# Mutating a minibinder against a STAS domain-containing protein

The starting design is a 90-residue helical minibinder that rests its third and fourth helices against a largely helical surface of its target, a STAS domain-containing protein from Pseudomonadota. All structures and binding effects described here are computed, not measured.

Target sequence: MIALEGDVLRVSGAMRLPEAGALRDKGLALLKSARSIDLSGVNDVDSSAIAVLLAWERASVGPGGPLPVTGAPAGLTSLARLYEVSSFCGLDAEASVAS

Starting design: SEEEIKELVEKIKKVFEKVIKALPKKDQKIAKKLFEKIVKKGKLPKRVLEKFLEHLKDVEKYLKKGKKDASAVELVLEFLKTFVTIVENQ

Folding the sequences together gives this model.
């Protein structure tokens, strides 16, 4: 599930291979109105979640850089760190601790 | 080790060939080009290669279920672009 709540793009449920195409497309339509991405409702991820985040962040207009991501599950932050793309995904190295 | 990495790359190539055959012909050229960028750069740590192989196997299974619509094709291409980014960031 994906929805815009105020200026926060909220995602819940699985961000896995079967869901990734729809999530990518719906998020791209909503991102123009978003200032952050909240993944606290996400309970299951695979590498498709990284692909979706990168697609969203590439589409975000940004002299300010990528939109911040909050509430990312440990599986997602671990994959982003393994792939060394945390900054491209809006996750920054301290996101799981600083929040 | 170097031999473990070589074995992983060979396994990845074999699974990728199955993935490419499941794509429409018009999309196969793009997918091959992206894949060649990933393997030619060849500097990925073993753990990254293991995850790449694991996910390619999932992609192959997903496509074999007849889910070859435009959304599935775009998903495969976005996945490959993600790994091009990973390799180029290394």
């Amino acid at each position: 599930m994906i929805a815009l709540e105020g200026d926060v793009l909220r995602v819940s449920g699985a961000m896995r291979l079967p869901e990734a195409g729809a999530l990518r497309d719906k998020g791209l339509a909503l991102l123009k109105s978003a200032r952050s991405i909240d993944l606290s409702g996400v309970n299951d991820v695979d590498s498709s979640a990284i692909a979706v985040l990168l697609a969203w962040e590439r589409a975000s207009v940004g002299p300010g850089g990528p939109l911040p991501v909050t509430g990312a599950p440990a599986g997602l932050t671990s994959l982003a760190r393994l792939y060394e793309v945390s900054s491209f995904c809006g996750l920054d190295a301290e996101a799981s601790v600083a929040s | 080790s170097e031999e473990e990495i070589k074995e992983l790359v060979e396994k990845i190539k074999k699974v990728f060939e199955k993935v490419i055959k499941a794509l429409p012909k018009k999309d196969q050229k793009i997918a091959k080009k992206l894949f060649e960028k990933i393997v030619k750069k060849g500097k990925l740590p073993k753990r990254v290669l293991e995850k790449f192989l694991e996910h390619l196997k999932d992609v192959e299974k997903y496509l074999k279920k007849g889910k070859k619509d435009a959304s599935a094709v775009e998903l495969v291409l976005e996945f490959l672009k993600t790994f091009v980014t990973i390799v180029e960031n290394q």

On binder helix 3, Arg47, Val48 and Lys51 lie against the target's Leu82, while Val59 and Tyr62 reach its Leu17. On helix 4, Leu75 meets target Ala20, Glu78 forms salt bridges with target Arg24 and Arg58, and Phe83 and Ile86 pack against target Tyr83. Each mutant is built from, and compared with, the best design so far, called the template. All mutations are in the binder.

## Arg47→Pro and Thr82→Ile

What this mutant is predicted to do to binding, relative to the template, is essentially nothing. Pro47 only grazes target Leu82, on which the arginine rested. Ile82, more hydrophobic than threonine, keeps target Leu54 and adds Ile50 and Tyr83. The loss and gain may cancel, or both may be unimportant. The template is unchanged.

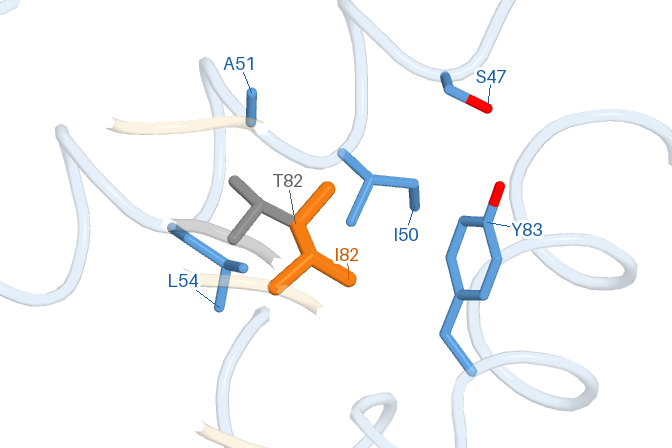
Thr82→Ile near target Ile50, Leu54 and Tyr83, with the old side chain gray, the new one orange and target residues blue. Only one of the repeated predictions is pictured each time, with dashes for its possible hydrogen bonds; the discussion ignores those that don't recur across predictions.

## Val59→Ala and Ile86→Ala

For this binder, Val59→Ala with Ile86→Ala is predicted to hinder binding. Ala59 scarcely reaches target Leu17, against which valine packed. Ala86 still meets target Tyr83, but with only a methyl group. Less buried nonpolar surface is a likely cause, and the template stays.

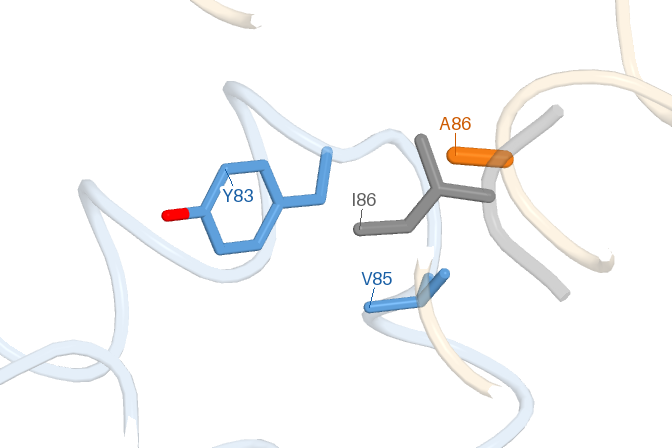
Ile86→Ala beside target Tyr83 and Val85.

## Arg47→Glu and Phe79→Met

Should these mutations be made, recognition of the target is expected to continue about as before. Glu47 lies on target Leu82 as arginine did, suggesting that this contact depends little on charge. Met79 loses phenylalanine's contact with target Ser47, and binder Leu75 leaves target Ala20. A new hydrogen bond from binder Gln90 to the backbone of target Tyr83 may compensate. Neither mutation is kept.

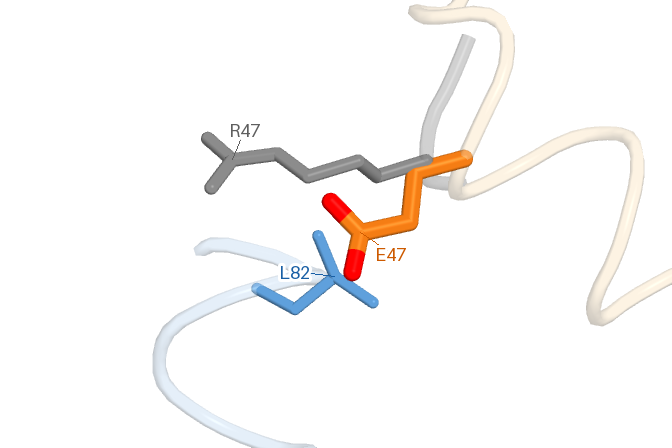
Arg47→Glu beside target Leu82.

## Glu78→His and Asn89→Ser

The predicted effect of this pair is to reduce binding sharply. The mutant has no reliable placement on the target, so its contacts cannot be read. In the template, Glu78 pairs with target Arg24 and Arg58, and Asn89 touches target Phe88. Histidine lacks the negative charge for those salt bridges, a plausible cause, though Ser89 may contribute. The template stands.

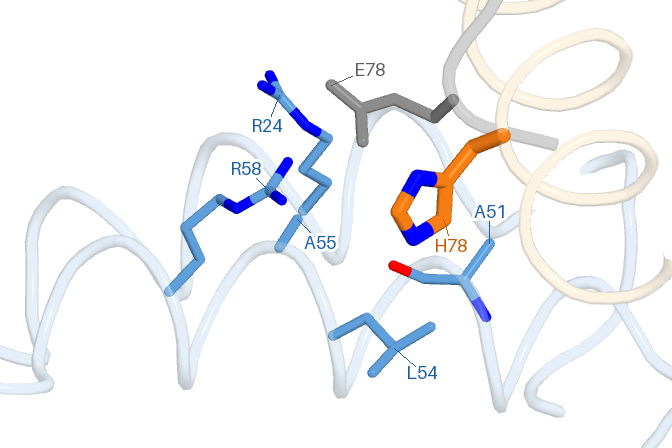
Glu78→His with target Arg24, Ala55 and Arg58.

## Leu75→Ile and Phe83→Met

In the model, Leu75→Ile with Phe83→Met helps binding. Ile75 retains target Ala20 and extends to Gly21 and Arg24, while binder Glu78 gains packing on target Ala55. Met83 gives up the ring's contact with target Tyr83. A closer fit around positions 75 and 78 may outweigh that loss, although the mutations are not tested separately. This mutant becomes the template.

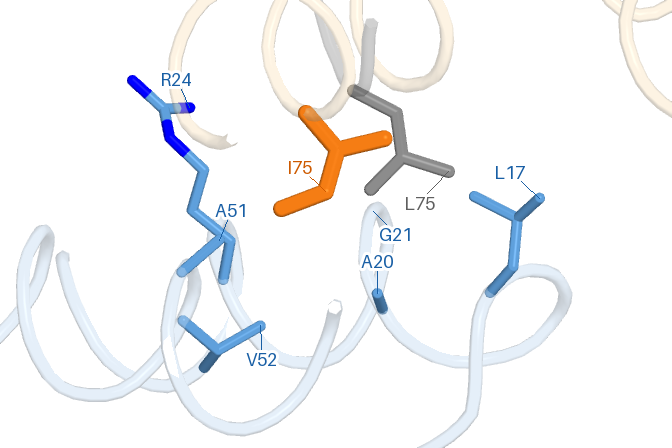
Leu75→Ile with target Ala20, Gly21 and Arg24.

## Lys51→Arg, Ser71→Val, Ile75→Lys and Glu78→Asp

Should these mutations be made, recognition is predicted to deteriorate badly. No dependable binding arrangement emerges. Valine cannot replace the hydrogen bond from Ser71 to target Asp25, and lysine brings positive charge to where Ile75 packed against target Arg24. Aspartate keeps the charge of Glu78 but has less reach toward the target's arginines. Arg51 also alters a side chain that lay on target Leu79 and Tyr83. Any of these could be responsible, and none is kept.

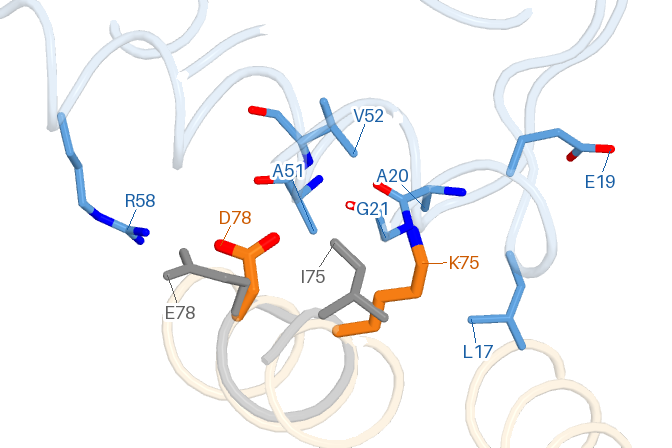
Glu78→Asp and Ile75→Lys, with the mutant laid onto the template's pose, near target Ala20, Ala51, Val52 and Arg58.

## Arg47→Met, Lys51→Arg, Ile75→Lys and Ile86→Met

What this mutant does to predicted binding is reduce it greatly. It cannot be placed with confidence, even with Glu78 intact. Arg51 and Lys75 recur from the preceding mutant, so suspicion falls on them, particularly on a lysine close to target Arg24. The methionines, replacing residues that touched target Leu82 and Tyr83, cannot be cleared either. The template is retained.

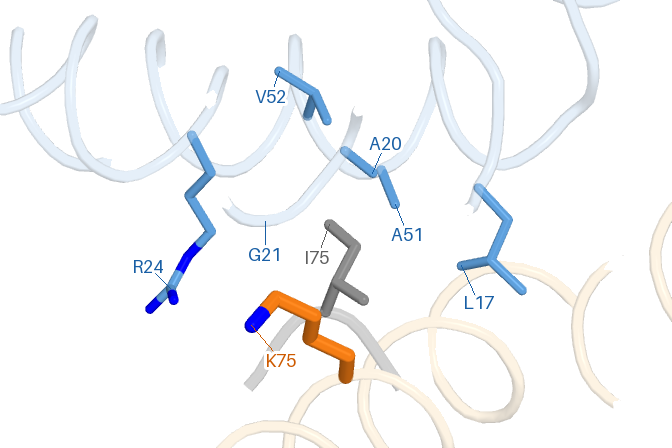
Ile75→Lys among target Ala20, Gly21, Arg24 and Val52.

## Leu8→Val and Lys81→Tyr

For this template, Leu8→Val with Lys81→Tyr is expected to hinder binding. Position 8, in helix 1, has no lasting target contact with either residue. Tyr81 packs on target Arg58, which lysine only brushed, and binder Phe79 gains target Ala51 and Tyr83. However, binder His55 loses a hydrogen bond to target Ser48. These mixed changes do not clearly explain the decline. The template stays.

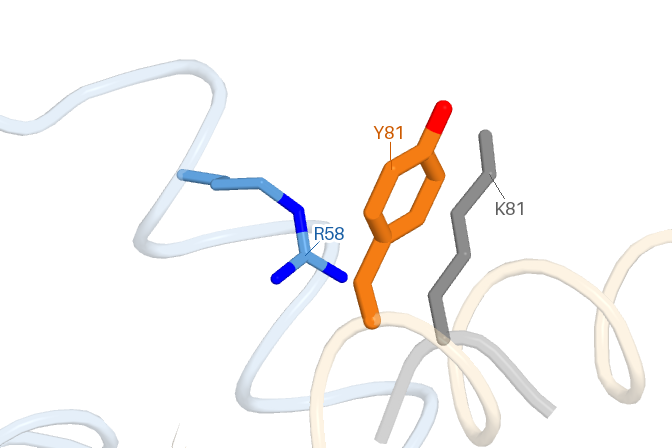
Lys81→Tyr beside target Arg58.

## Ile75→Leu and Lys81→Tyr

Should Lys81→Tyr instead be paired with Ile75→Leu, recognition is predicted to improve. Tyr81 again lies against target Arg58, a pairing that suits an aromatic ring and avoids like charges. The binder shifts, and the restored Leu75 trades target Gly21 for Ala51 and Val52 while holding Ala20 and Arg24. Binder Phe79 gains target Ile50 and Ala51, and binder Lys51 forms a backbone hydrogen bond with target Tyr83.

Some helix 3 contacts disappear, including the His55 hydrogen bond, so losing that bond is compatible with a predicted gain. The contrast with the preceding mutant suggests that the value of Tyr81 depends on the accompanying residues. This mutant is the new template.

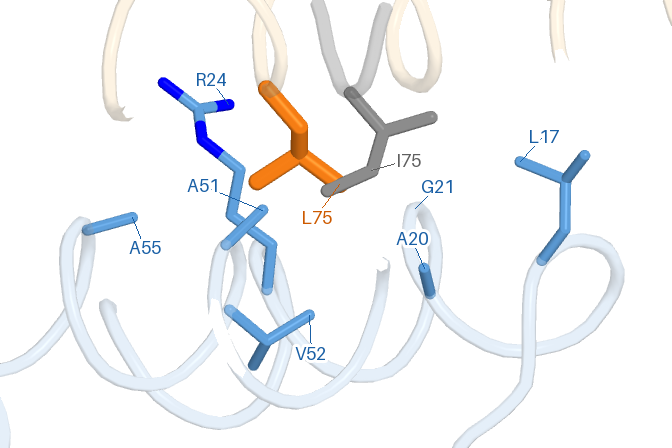
Ile75→Leu with target Ala20, Arg24, Ala51 and Val52.

## Leu8→Val, Ser71→Gly, Met83→Phe and Thr85→Glu

The computed effect of these mutations is to improve binding. The restored Phe83 packs against target Tyr83, where methionine had no stable contact. Glu85 meets target Phe88 as threonine did, Gly71 only skims target Gly21 and Arg24, and Val8 remains off the interface. The recovered aromatic contact is the most visible explanation, but it is not isolated. All four mutations pass into the template.

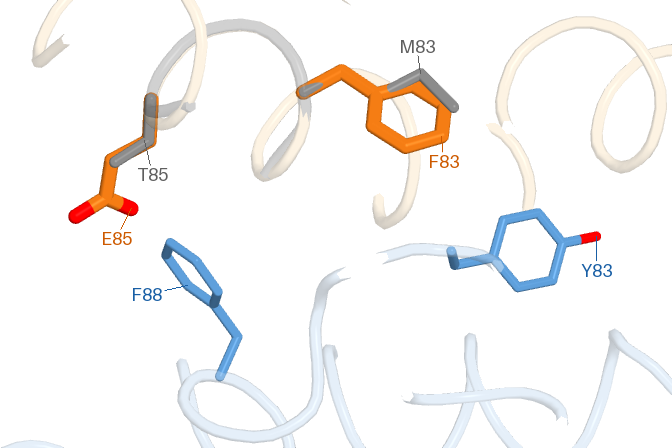
Thr85→Glu and Met83→Phe with target Tyr83 and Phe88.

## Phe52→Tyr and Glu78→Ile

For this binder, Phe52→Tyr with Glu78→Ile severely hinders predicted binding. The complex has no trustworthy arrangement. Phe52 made only glancing contact with target Tyr83, whereas Glu78 packed on target Ala55 and paired with Arg58. Isoleucine cannot form that salt bridge, making it the likelier cause, though the added hydroxyl at 52 could also interfere. Neither mutation is kept.

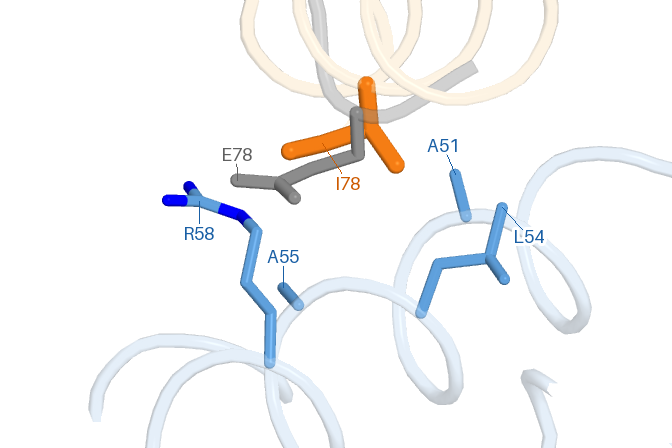
Glu78→Ile, with the mutant laid onto the template's pose, near target Leu54, Ala55 and Arg58.

## Asp58→Asn and Leu75→Tyr

Should this pair be introduced, recognition is expected to deteriorate greatly. The binder sits differently, with Tyr75 on target Leu17 and Pro18 and away from leucine's site among Ala20, Arg24, Ala51 and Val52. The ring may be too large for that site. Asn58 loses the aspartate's faint contact with target Leu17. The template is unchanged.

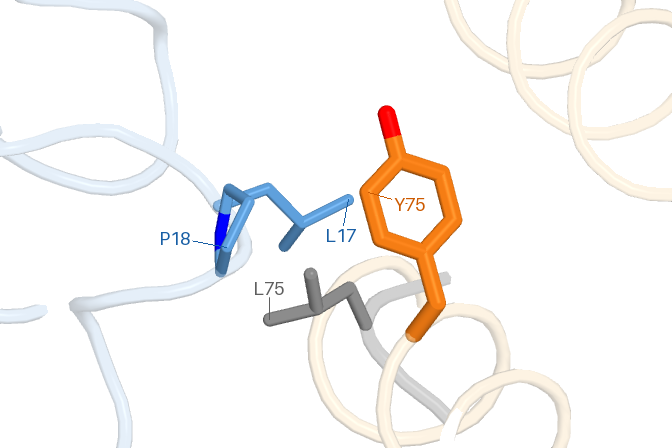
Leu75→Tyr, with the template laid onto the mutant's pose, beside target Leu17 and Pro18.

## Phe52→Met and Glu74→Leu

What this mutant is modelled to do to binding is reduce it substantially. Glu74 packed against target Arg24 and formed a salt bridge with it, but neither Leu74 nor Met52 holds a target contact. The binder shifts, losing the backbone hydrogen bond between its Lys51 and target Tyr83. Binder Glu78 picks up target Arg24, apparently without making good the loss. An acid at 74 may help position the binder, although Met52 could also disturb it. The template stands.

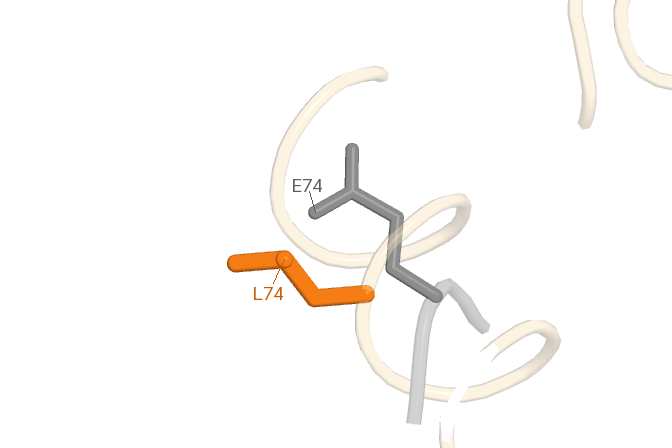
Glu74→Leu, with the template laid onto the mutant's pose and no target residue close enough to be drawn.

## Phe79→Val and Glu85→Pro

In the prediction, Phe79→Val with Glu85→Pro strongly hinders binding. No credible placement is found. In this template, Phe79 spans target Ser47, Ile50, Ala51, Leu54 and Tyr83, a surface that valine is probably too small to cover. Proline, replacing a residue that touched target Phe88, may also distort helix 4 because it lacks a backbone amide hydrogen. Neither mutation is kept.

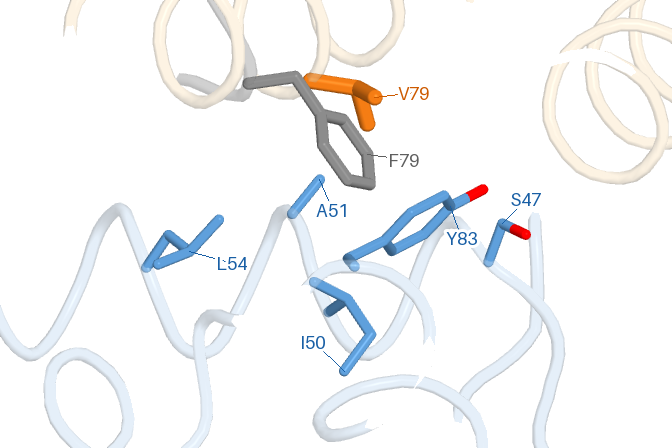
Phe79→Val among target Ser47, Ile50, Ala51, Leu54 and Tyr83.

## Arg47→Ala, Asp58→Asn, Phe79→Met and Glu85→Leu

Should these mutations be made, recognition is predicted to fall steeply. Ala47 loses the salt bridge that arginine now makes with target Glu84, and Met79 retains only target Ala51 and Tyr83. Asn58 and Leu85 keep their predecessors' contacts, but binder Tyr81 leaves target Arg58. An earlier mutant tolerated Met79 and the loss of Arg47, so these positions may matter more now that their contacts have changed. The template stays.

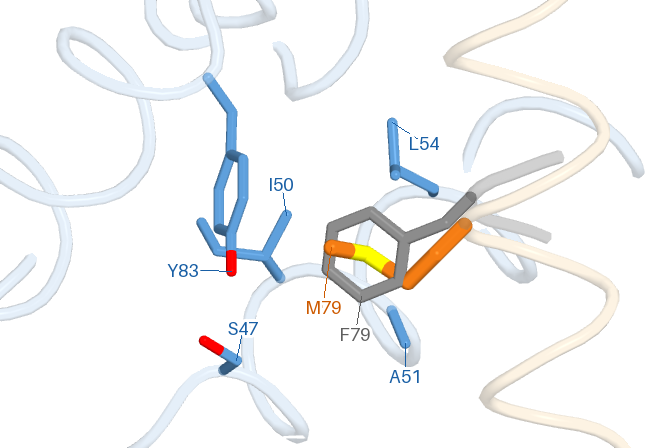
Phe79→Met with target Ile50, Ala51, Leu54 and Tyr83.

## Lys51→Tyr and Thr82→Met

The predicted effect of this pair is to reduce binding. Tyr51 preserves lysine's packing on target Leu82 and Tyr83, along with the backbone hydrogen bond. Met82, like threonine, meets target Leu54, Val85 and Phe88. The contacts therefore leave the decline unexplained, and the template is retained.

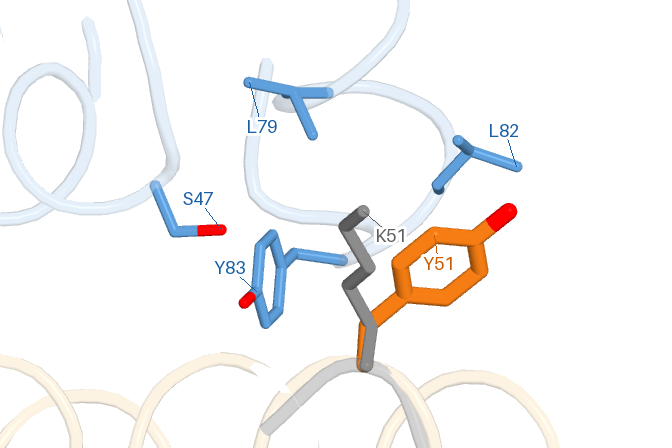
Lys51→Tyr with target Leu79, Leu82 and Tyr83.

## What the target wants from a binder

The best design is the template established by Leu8→Val, Ser71→Gly, Met83→Phe and Thr85→Glu. It is predicted to bind far better than the start, with a confidently modelled interface. Because positions 75 and 83 have reverted, its net mutations are Leu8→Val, Ser71→Gly, Lys81→Tyr and Thr85→Glu.

Final design: SEEEIKEVVEKIKKVFEKVIKALPKKDQKIAKKLFEKIVKKGKLPKRVLEKFLEHLKDVEKYLKKGKKDAGAVELVLEFLYTFVEIVENQ

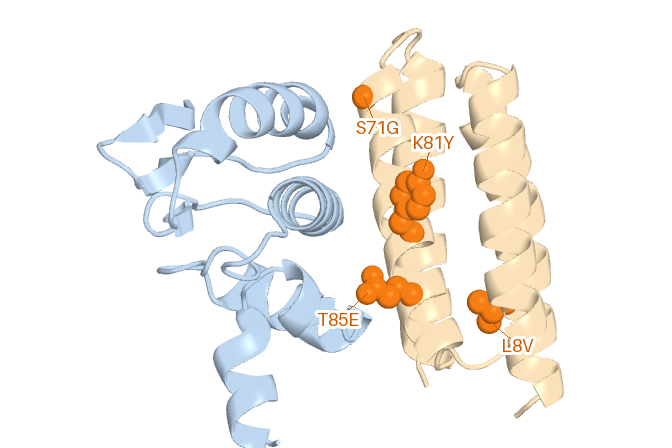
The final complex, with the target pale blue, the binder pale orange and side chains that differ from the start as orange spheres.

The predictions favor a nonpolar center on binder helix 4, though most evidence comes from combined mutations. Position 75 suits a branched aliphatic side chain, here leucine, against target Ala20, Ala51 and Val52. Phe79 covers target Ile50, Ala51 and Leu54 and joins binder Phe83 at target Tyr83. Binder Thr82, Glu85 and Ile86 surround target Phe88.

Beside this center, the predictions favor glutamates at binder positions 74 and 78, facing target Arg24 and Arg58 respectively. Binder Tyr81 adds packing on that Arg58, in a combination that includes Leu75. On helix 3, the favored design pairs Arg47 with target Glu84, sets Lys51 against target Leu82 and Tyr83, and rests His55 and Tyr62 on target Ser47 and Leu17 respectively.

The changes to avoid, judging by the predictions, are replacing Glu74 or Glu78, placing lysine or tyrosine at 75, exchanging Phe79 once it is fully packed, and trimming Val59 and Ile86 together. Proline at 85 and larger side chains at 51 also appear only in mutants predicted to bind less well.